# Minibinder design against corrinoid adenosyltransferase

The surface of corrinoid adenosyltransferase covered in this work comprised the N-terminal strand, a nearby helix and the loops that follow each. It offered a mix of backbone hydrogen-bonding groups, hydrophobic side chains and charges.

Target sequence: MEVQFEKIKSNSLEKGYIQVYTGNGKGKTTAAIGLAVRAAGAGLRVFFAQFIKGMLYSEIEALERFSELITVRQYGRGCFIDKNPGQEDIEAAHHGLEDIEMIIKFEEYDVIILDEANVAVQCNLITADELLELINEKPFGTELIITGRYARKEILAVADLITEMREVKHYYQNGIQARAGIEK

The starting minibinder, 63 residues long: DFEARIKAQADEIKKEFGVEVEHESKPEPQIKVKVKKEILLARFTEDTLQEGKDLIVKALREQ

In silico complex, binder last:
Amino acid sequence: MEVQFEKIKSNSLEKGYIQVYTGNGKGKTTAAIGLAVRAAGAGLRVFFAQFIKGMLYSEIEALERFSELITVRQYGRGCFIDKNPGQEDIEAAHHGLEDIEMIIKFEEYDVIILDEANVAVQCNLITADELLELINEKPFGTELIITGRYARKEILAVADLITEMREVKHYYQNGIQARAGIEK
Amino acid sequence: DFEARIKAQADEIKKEFGVEVEHESKPEPQIKVKVKKEILLARFTEDTLQEGKDLIVKALREQ
């Protein structure tokens, strides 16, 4: 087997922005996944980091079709965590921060999605200052998307685009159960 | 062992050139080096690790 050597350009966006998807309504993670697929369709490289919950099986299976362009990493244990997290949960989230900081230094991705990072701050897994530091270190040509309800004011203040998902009506009150591929 | 050899070569590159270096032994043995807006990537085997390092070093010296 021979040595393989190549030179790779870091990223291809002329300028990247900061997007925050927040609010109590459905759609925050789905919108971020839709952006990841759109970006991959345009040949952009995407890093999708999930801090709190595991992605649904159907979502993981779908994203594997884009595995050359979309990298998915899960840094949470997949359980609901209150404001007093265990040390193992804190360590997992901080491994995520370390991974993302190295990815930023290498400028290896055009789009970075920090899914549920707002909730990770709310649950005291990471601090708002730690999240702000990642945002401040964002490469000029990298798009950064931060999702989750409870977005902190200091995070919103640095965002270039903010989308609030508000629940207006929900069929749960009418007894409709979760359905594969729709709610779960 | 092989992982230790990869790390040693990566550390030498970082020390000599002052660049960010990342390495892996599995699933594909490799060294990545960040230079300005480029990543220099070498993938190798146990028998070709030195050749991989030498290619990275040559590219760094041509900067």
């Amino acid at each position: 087997m021979e040595v393989q050597f190549e030179k790779i350009k870091s990223n291809s966006l002329e300028k990247g922005y900061i997007q925050v998807y927040t609010g109590n309504g459905k759609g925050k993670t789905t919108a971020a996944i839709g952006l990841a697929v759109r970006a991959a369709g345009a040949g952009l490289r995407v890093f999708f980091a999930q801090f709190i919950k595991g992605m649904l099986y159907s979502e993981i299976e779908a994203l594997e079709r884009f595995s050359e362009l979309i990298t998915v990493r899960q840094y949470g244990r997949g359980c609901f965590i209150d404001k007093n997290p265990g040390q193992e949960d804190i360590e997992a989230a901080h491994h995520g921060l370390e991974d993302i900081e190295m990815i930023i230094k290498f400028e290896e991705y055009d789009v970075i999605i920090l899914d549920e990072a707002n909730v990770a701050v709310q649950c005291n897994l990471i601090t708002a200052d730690e999240l702000l530091e990642l945002i401040n270190e964002k490469p000029f040509g990298t798009e950064l998307i931060i999702t989750g309800r409870y977005a902190r004011k200091e995070i919103l203040a640095v965002a270039d685009l903010i989308t609030e998902m508000r629940e207006v009506k929900h069929y749960y009150q009418n007894g409709i159960q979760a359905r594969a591929g729709i709610e779960k | 062992d092989f992982e230790a050899r990869i790390k040693a070569q990566a550390d030498e590159i970082k020390k000599e050139f002052g660049v960010e270096v990342e390495h892996e032994s599995k699933p594909e043995p490799q060294i990545k080096v960040k230079v300005k807006k480029e990543i220099l990537l070498a993938r190798f085997t146990e028998d070709t690790l030195q050749e991989g390092k030498d290619l990275i070093v040559k590219a760094l010296r041509e900067q």

The structures and their effects on binding all came from a structure prediction model, so they are plausible estimates and not measurements. Each design was made from, and compared with, the parent sequence, meaning the best one up to that point. Mutations always refer to the binder.

## The binder's sheet and the target helix

The first design was K37M+E38G, at a loop position and the start of the binder's third strand. The model could not place the starting binder with confidence, so neither residue had known contacts. The pair was predicted to impair binding and was dropped. Placement remained uncertain, which weakens the comparison and leaves no contacts to explain it.

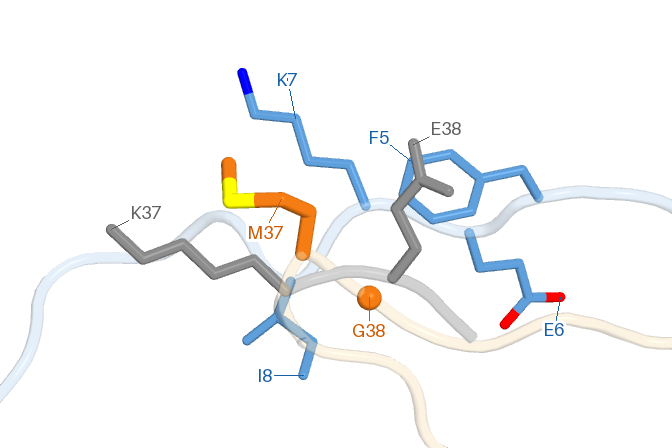
K37M+E38G near target F5, E6, K7 and I8, with the old binder laid onto the new pose; old side chains are gray, new ones orange and target residues blue. Here and below, any dashes link polar atoms that lie close in one sampled model; the description keeps to bonds found in a majority of the models.

V33L+L41A enlarged a side chain on the second strand and shortened one on the third, again with no reliable contacts to start from. By the model, this design was less likely to bind than the parent sequence. It had no dependable placement either, so the result is tentative and cannot be assigned to one mutation.

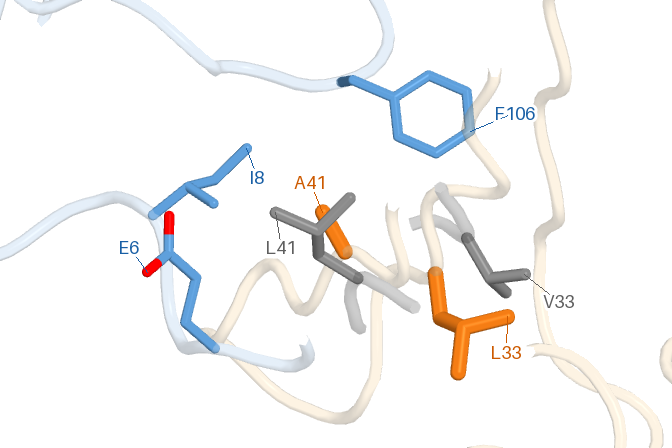
V33L+L41A with target E6, I8 and F106.

E22Q replaced an acid on the first strand, whose partners were still unknown, with its neutral amide. Predicted binding was stronger, and this became the parent sequence. The binder now had a defined position, with Q22 resting against M102 and F106 of the target helix. An amide is probably easier to bury beside these hydrophobic side chains than a carboxylate, especially on a surface with many acids nearby.

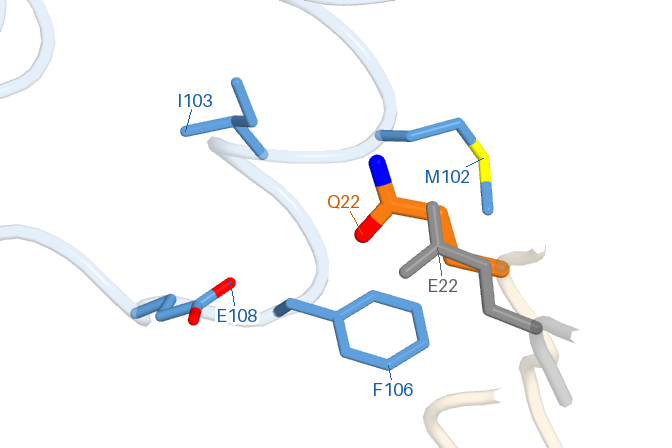
E22Q with target M102, I103, F106 and E108.

## Along the target's N-terminal strand

A42H put a ring on the third strand, where alanine had only grazed target Q4 and F5. The mutation was expected to reduce affinity sharply and was discarded. The model no longer settled on a binding mode. This part of the binder ran alongside the target's strand, and histidine may have been too bulky to let the backbones meet.

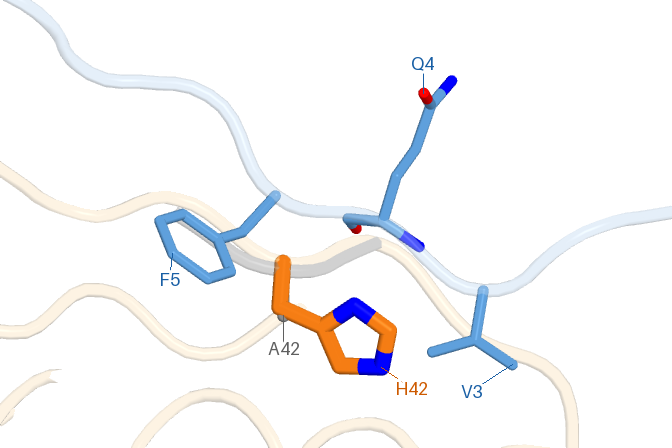
A42H with target V3, Q4 and F5.

L41I altered the neighboring residue, which had a backbone hydrogen bond to target E6 and lay against target E6 and I8. It was predicted to improve binding and was carried forward. Isoleucine kept the same contacts. Elsewhere, binder E20 gained contact and a salt bridge with target K105, while binder K34 exchanged a hydrogen bond to target S10 for a salt bridge with target E107. The local contacts do not explain the gain, though a β-branched residue may have steadied the strand.

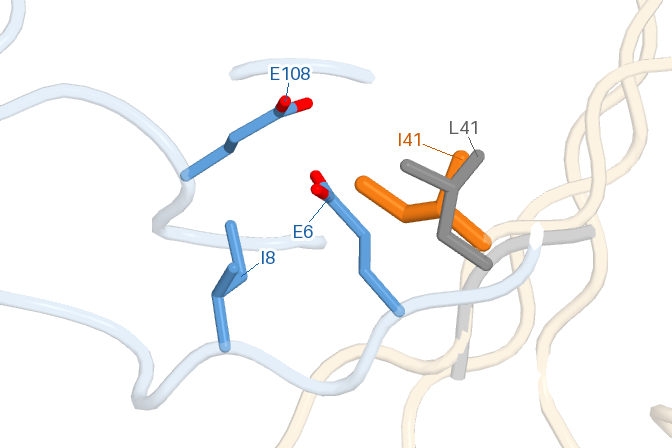
L41I with target E6, I8 and E108.

K32R+K37E changed two lysines. On the second strand, K32 had touched target F106 and E108 and formed a salt bridge with the latter, while K37 had hydrogen-bonded through its backbone to target S10. The combination was expected to hurt, and neither mutation was kept. R32 retained the salt bridge and the F106 contact, and E37 retained the backbone bonds, but binder K34 lost its hydrogen bond to the backbone of target F106. Adding an acid near an acidic surface may have been costly, although the pair does not separate the two effects.

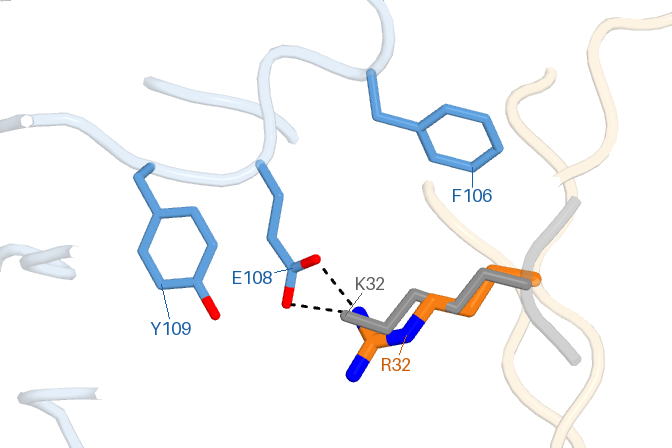
K32R, from K32R+K37E, with target F106, E108 and Y109.

A59K lengthened a residue in the binder's second helix that had leaned on target F5. Predicted binding was essentially unchanged, so alanine stayed. Lysine still touched F5, and binder E38 reached target K7, while binder E20 lost target K105 and binder I41 lost its side-chain contact with target E6. The position apparently had room for a long side chain but no net use for it.

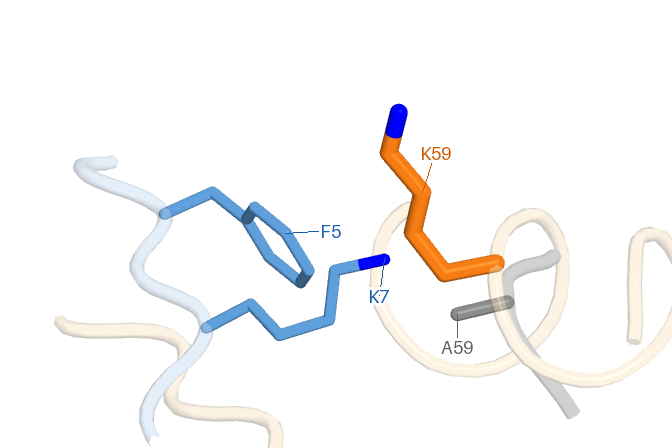
A59K with target F5 and K7.

## Around target F106 and E108

E20D+K32N shortened two charged residues. E20, on the first strand, had lain against target K105 and F106 and paired with the charge of K105; K32 had spanned target F106 and E108. The model made this design far less likely to bind. It could no longer be docked reliably and was set aside. Lost reach at either position, or the missing positive charge at 32, could have been responsible.

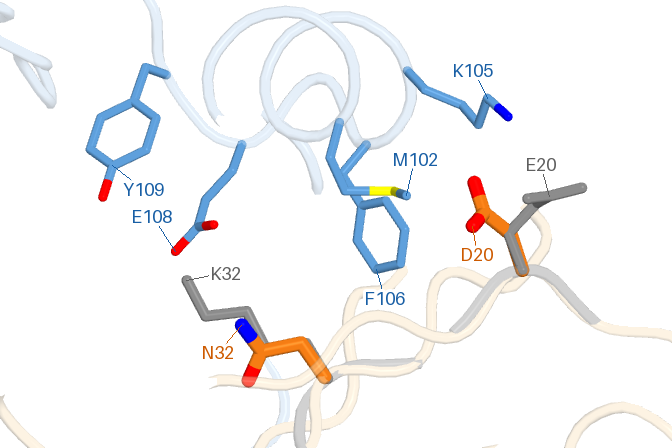
E20D+K32N laid onto the earlier design's pose, with target M102, K105, F106, E108 and Y109.

K32S changed only the lysine that touched target F106 and bridged to target E108. Predicted binding was much weaker, and the lysine was retained. The binder again lacked a convincing placement, showing that a change at 32 was enough to unsettle the model. Serine has neither a long chain to lay over the ring nor a charge to offer the acid, which probably explains the loss.

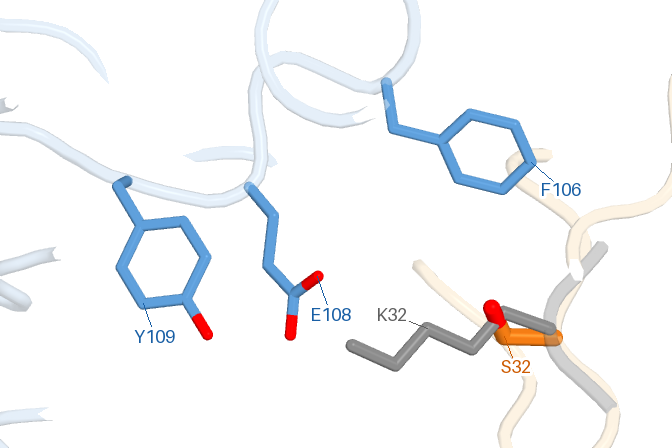
K32S laid onto the earlier design's pose, with target F106, E108 and Y109.

I41K introduced a charge where isoleucine had contacted target E6 and I8 and bonded to the E6 backbone. The model expected it neither to help nor to hurt, and isoleucine remained. Lysine preserved those contacts and added salt bridges to target E6 and E108, but came close to the like charge of target R45. Binder R43 gained a hydrogen bond to target Q4, whereas the salt bridges of binder E20 and K34 disappeared, along with the contact between binder I39 and target I8. Gains and losses seem to have canceled.

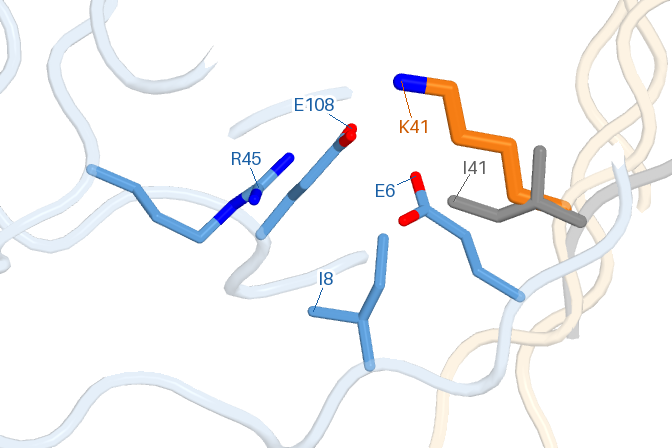
I41K with target E6, I8, R45 and E108.

## The binder's loop and the two faces of the site

P27Y+K32R combined a change in the loop after the first strand, where proline had touched target R73, with a change to the lysine at target F106 and E108. The design was predicted to improve binding greatly, and both mutations entered the parent sequence. Y27 lay along target E91, H95 and E98, while R32 kept the E108 salt bridge and covered target M102 as well as F106. Binder Q22 gained a hydrogen bond to the M102 backbone. Binder E24 left target R73 for M102, ending up near the like charge of target E98, and binder E20 lost target K105. Broader coverage of the helix probably outweighed the lost salt bridges, though this design alone could not divide the credit.

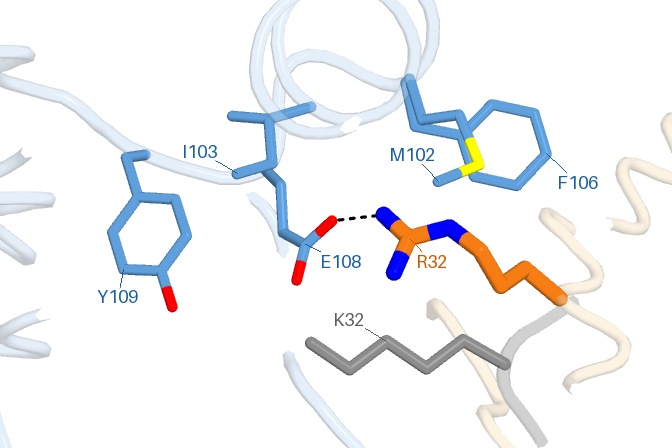
K32R, from P27Y+K32R, with target M102, I103, F106, E108 and Y109.

G52F added a large ring to the second helix, where glycine had made only slight contact with target V3. It was expected to hurt badly and was not adopted. The model lost confidence in the complex. The glycine may have left just enough space for the target's N-terminal end, so that a ring crowded it out.

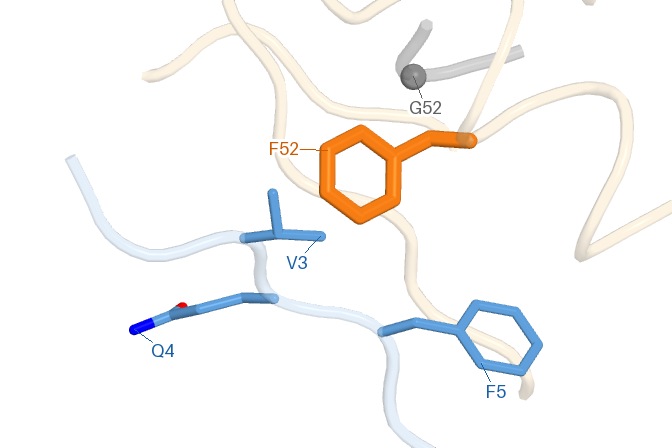
G52F with target V3, Q4 and F5.

I39F enlarged a third-strand residue that bonded to the backbone of target I8 and nestled among target S10, F106 and E108. A steep drop in affinity was predicted, and isoleucine was kept. No reliable arrangement was found for the variant. Isoleucine sat where the target's strand and helix came together, and a rigid ring probably did not fit that junction.

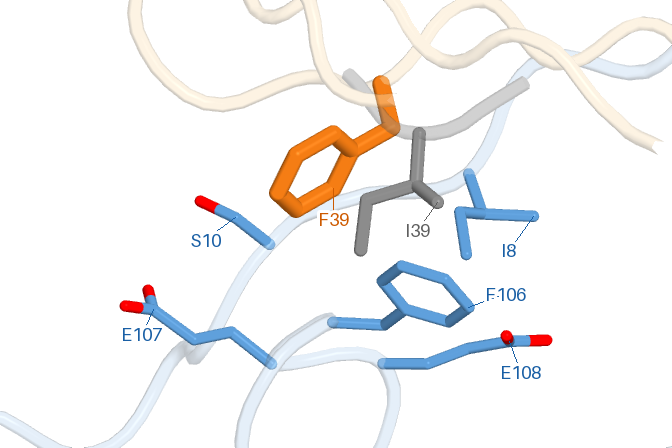
I39F with target I8, S10, F106, E107 and E108.

R32Y put an aromatic residue in place of the arginine that covered target M102 and F106 and paired with target E108. This design was much less likely to bind, by the model, and went no further. Its position on the target became uncertain. Tyrosine offers ample surface but cannot form the salt bridge, suggesting that size alone was insufficient here.

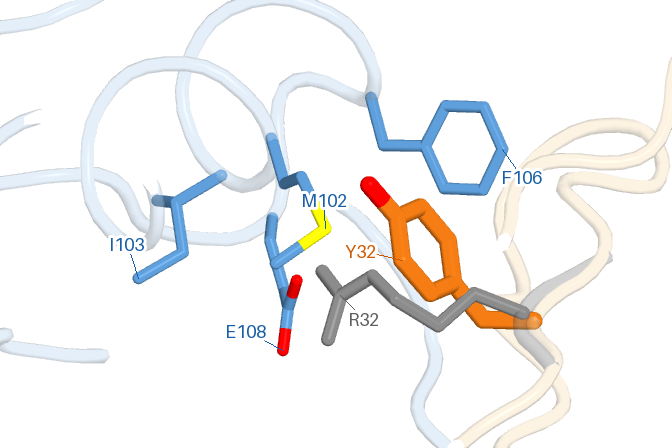
R32Y laid onto the earlier design's pose, with target M102, I103, F106 and E108.

L40F placed a ring on the third strand, where leucine had rested on target F5 and K7. The mutation was expected to enhance affinity and joined the parent sequence. Phenylalanine touched the same residues, so no new partner explains the gain. It may have fitted more fully against the F5 ring and the aliphatic stem of K7.

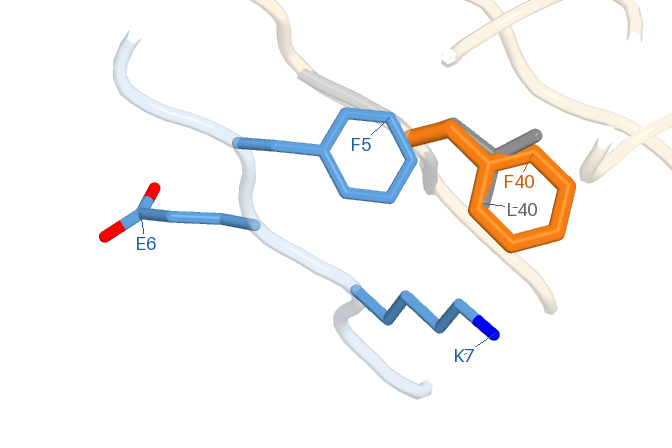
L40F with target F5, E6 and K7.

Y27P restored the original proline in place of the tyrosine, which by then contacted target H95 and E98. Predicted binding became far weaker, so tyrosine stayed. Proline only brushed target R73, binder E24 lost target M102, and binder E28 lost its salt bridge with R73. New contacts from binder K34, I41 and I56 did not compensate. Because R32 was still present, this reversal isolated a large contribution from Y27, probably through both its own contacts and the positioning of the loop.

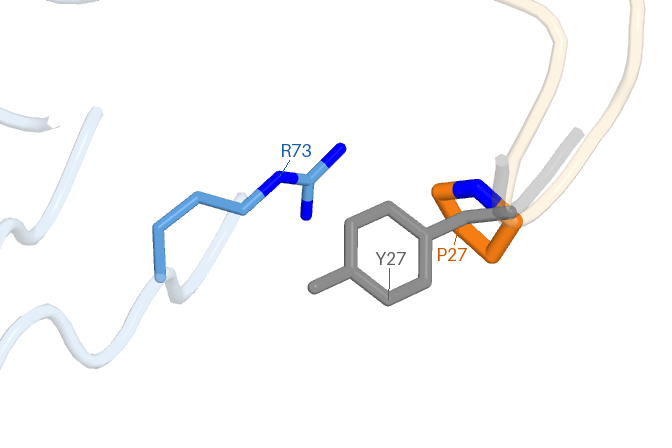
Y27P with target R73, the old binder laid onto the new pose.

R32N substituted a short amide for the arginine lying across target M102 and F106 and bridging to target E108. It was predicted to impair binding severely and was rejected. The model could not place it with assurance. Like serine and tyrosine, asparagine lacks a positive charge, and it is probably also too short to cover this patch.

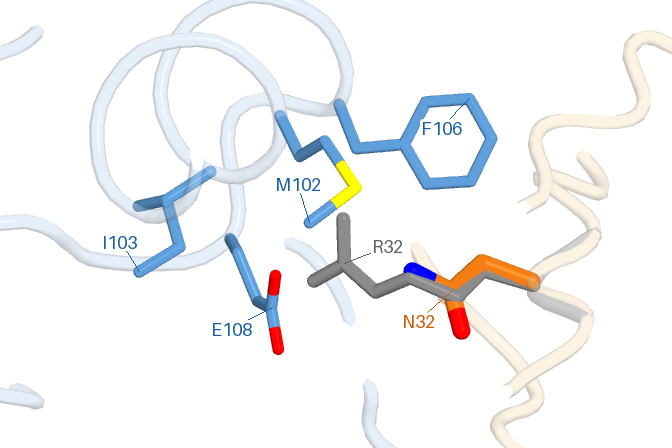
R32N laid onto the earlier design's pose, with target M102, I103, F106 and E108.

## The whole interface

The best design carried E22Q+P27Y+K32R+L40F+L41I. It had a confidently modelled interface and was predicted to bind far more strongly than the starting binder.

Its sequence: DFEARIKAQADEIKKEFGVEVQHESKYEPQIRVKVKKEIFIARFTEDTLQEGKDLIVKALREQ

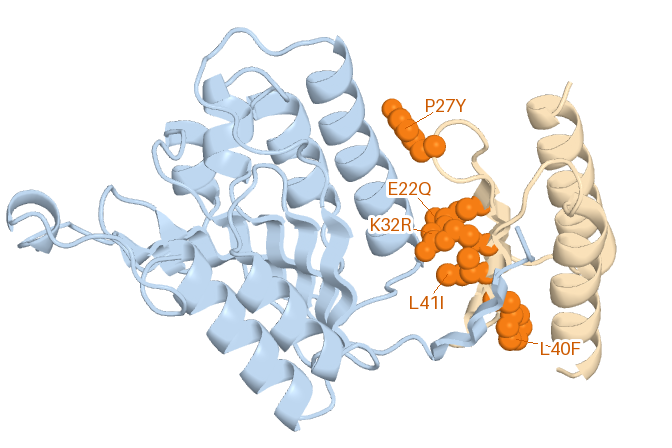
The final complex, with the target pale blue, the binder pale orange and side chains that differ from the start shown as orange spheres.

The predictions favored a binder that extends the target's sheet while covering the adjacent helix. Binder K37, I39, I41 and R43 paired through their backbones with target S10, I8, E6 and Q4, respectively. Along this strand, the model preferred phenylalanine at binder 40, against target F5 and K7, and isoleucine or lysine over leucine at 41.

On the helix side, the predictions favored a neutral amide at binder 22 beside target M102 and F106, and tyrosine over proline at 27 against target H95 and E98. Position 32 called for a long, positive side chain that could cross target F106 and reach E108. Both lysine and arginine did so, and arginine's advantage was never isolated.

The predictions argued against neutral residues at binder 32 and against rings in place of I39, A42 or G52. Extra salt bridges at 41 and a longer side chain at 59 brought no net predicted benefit.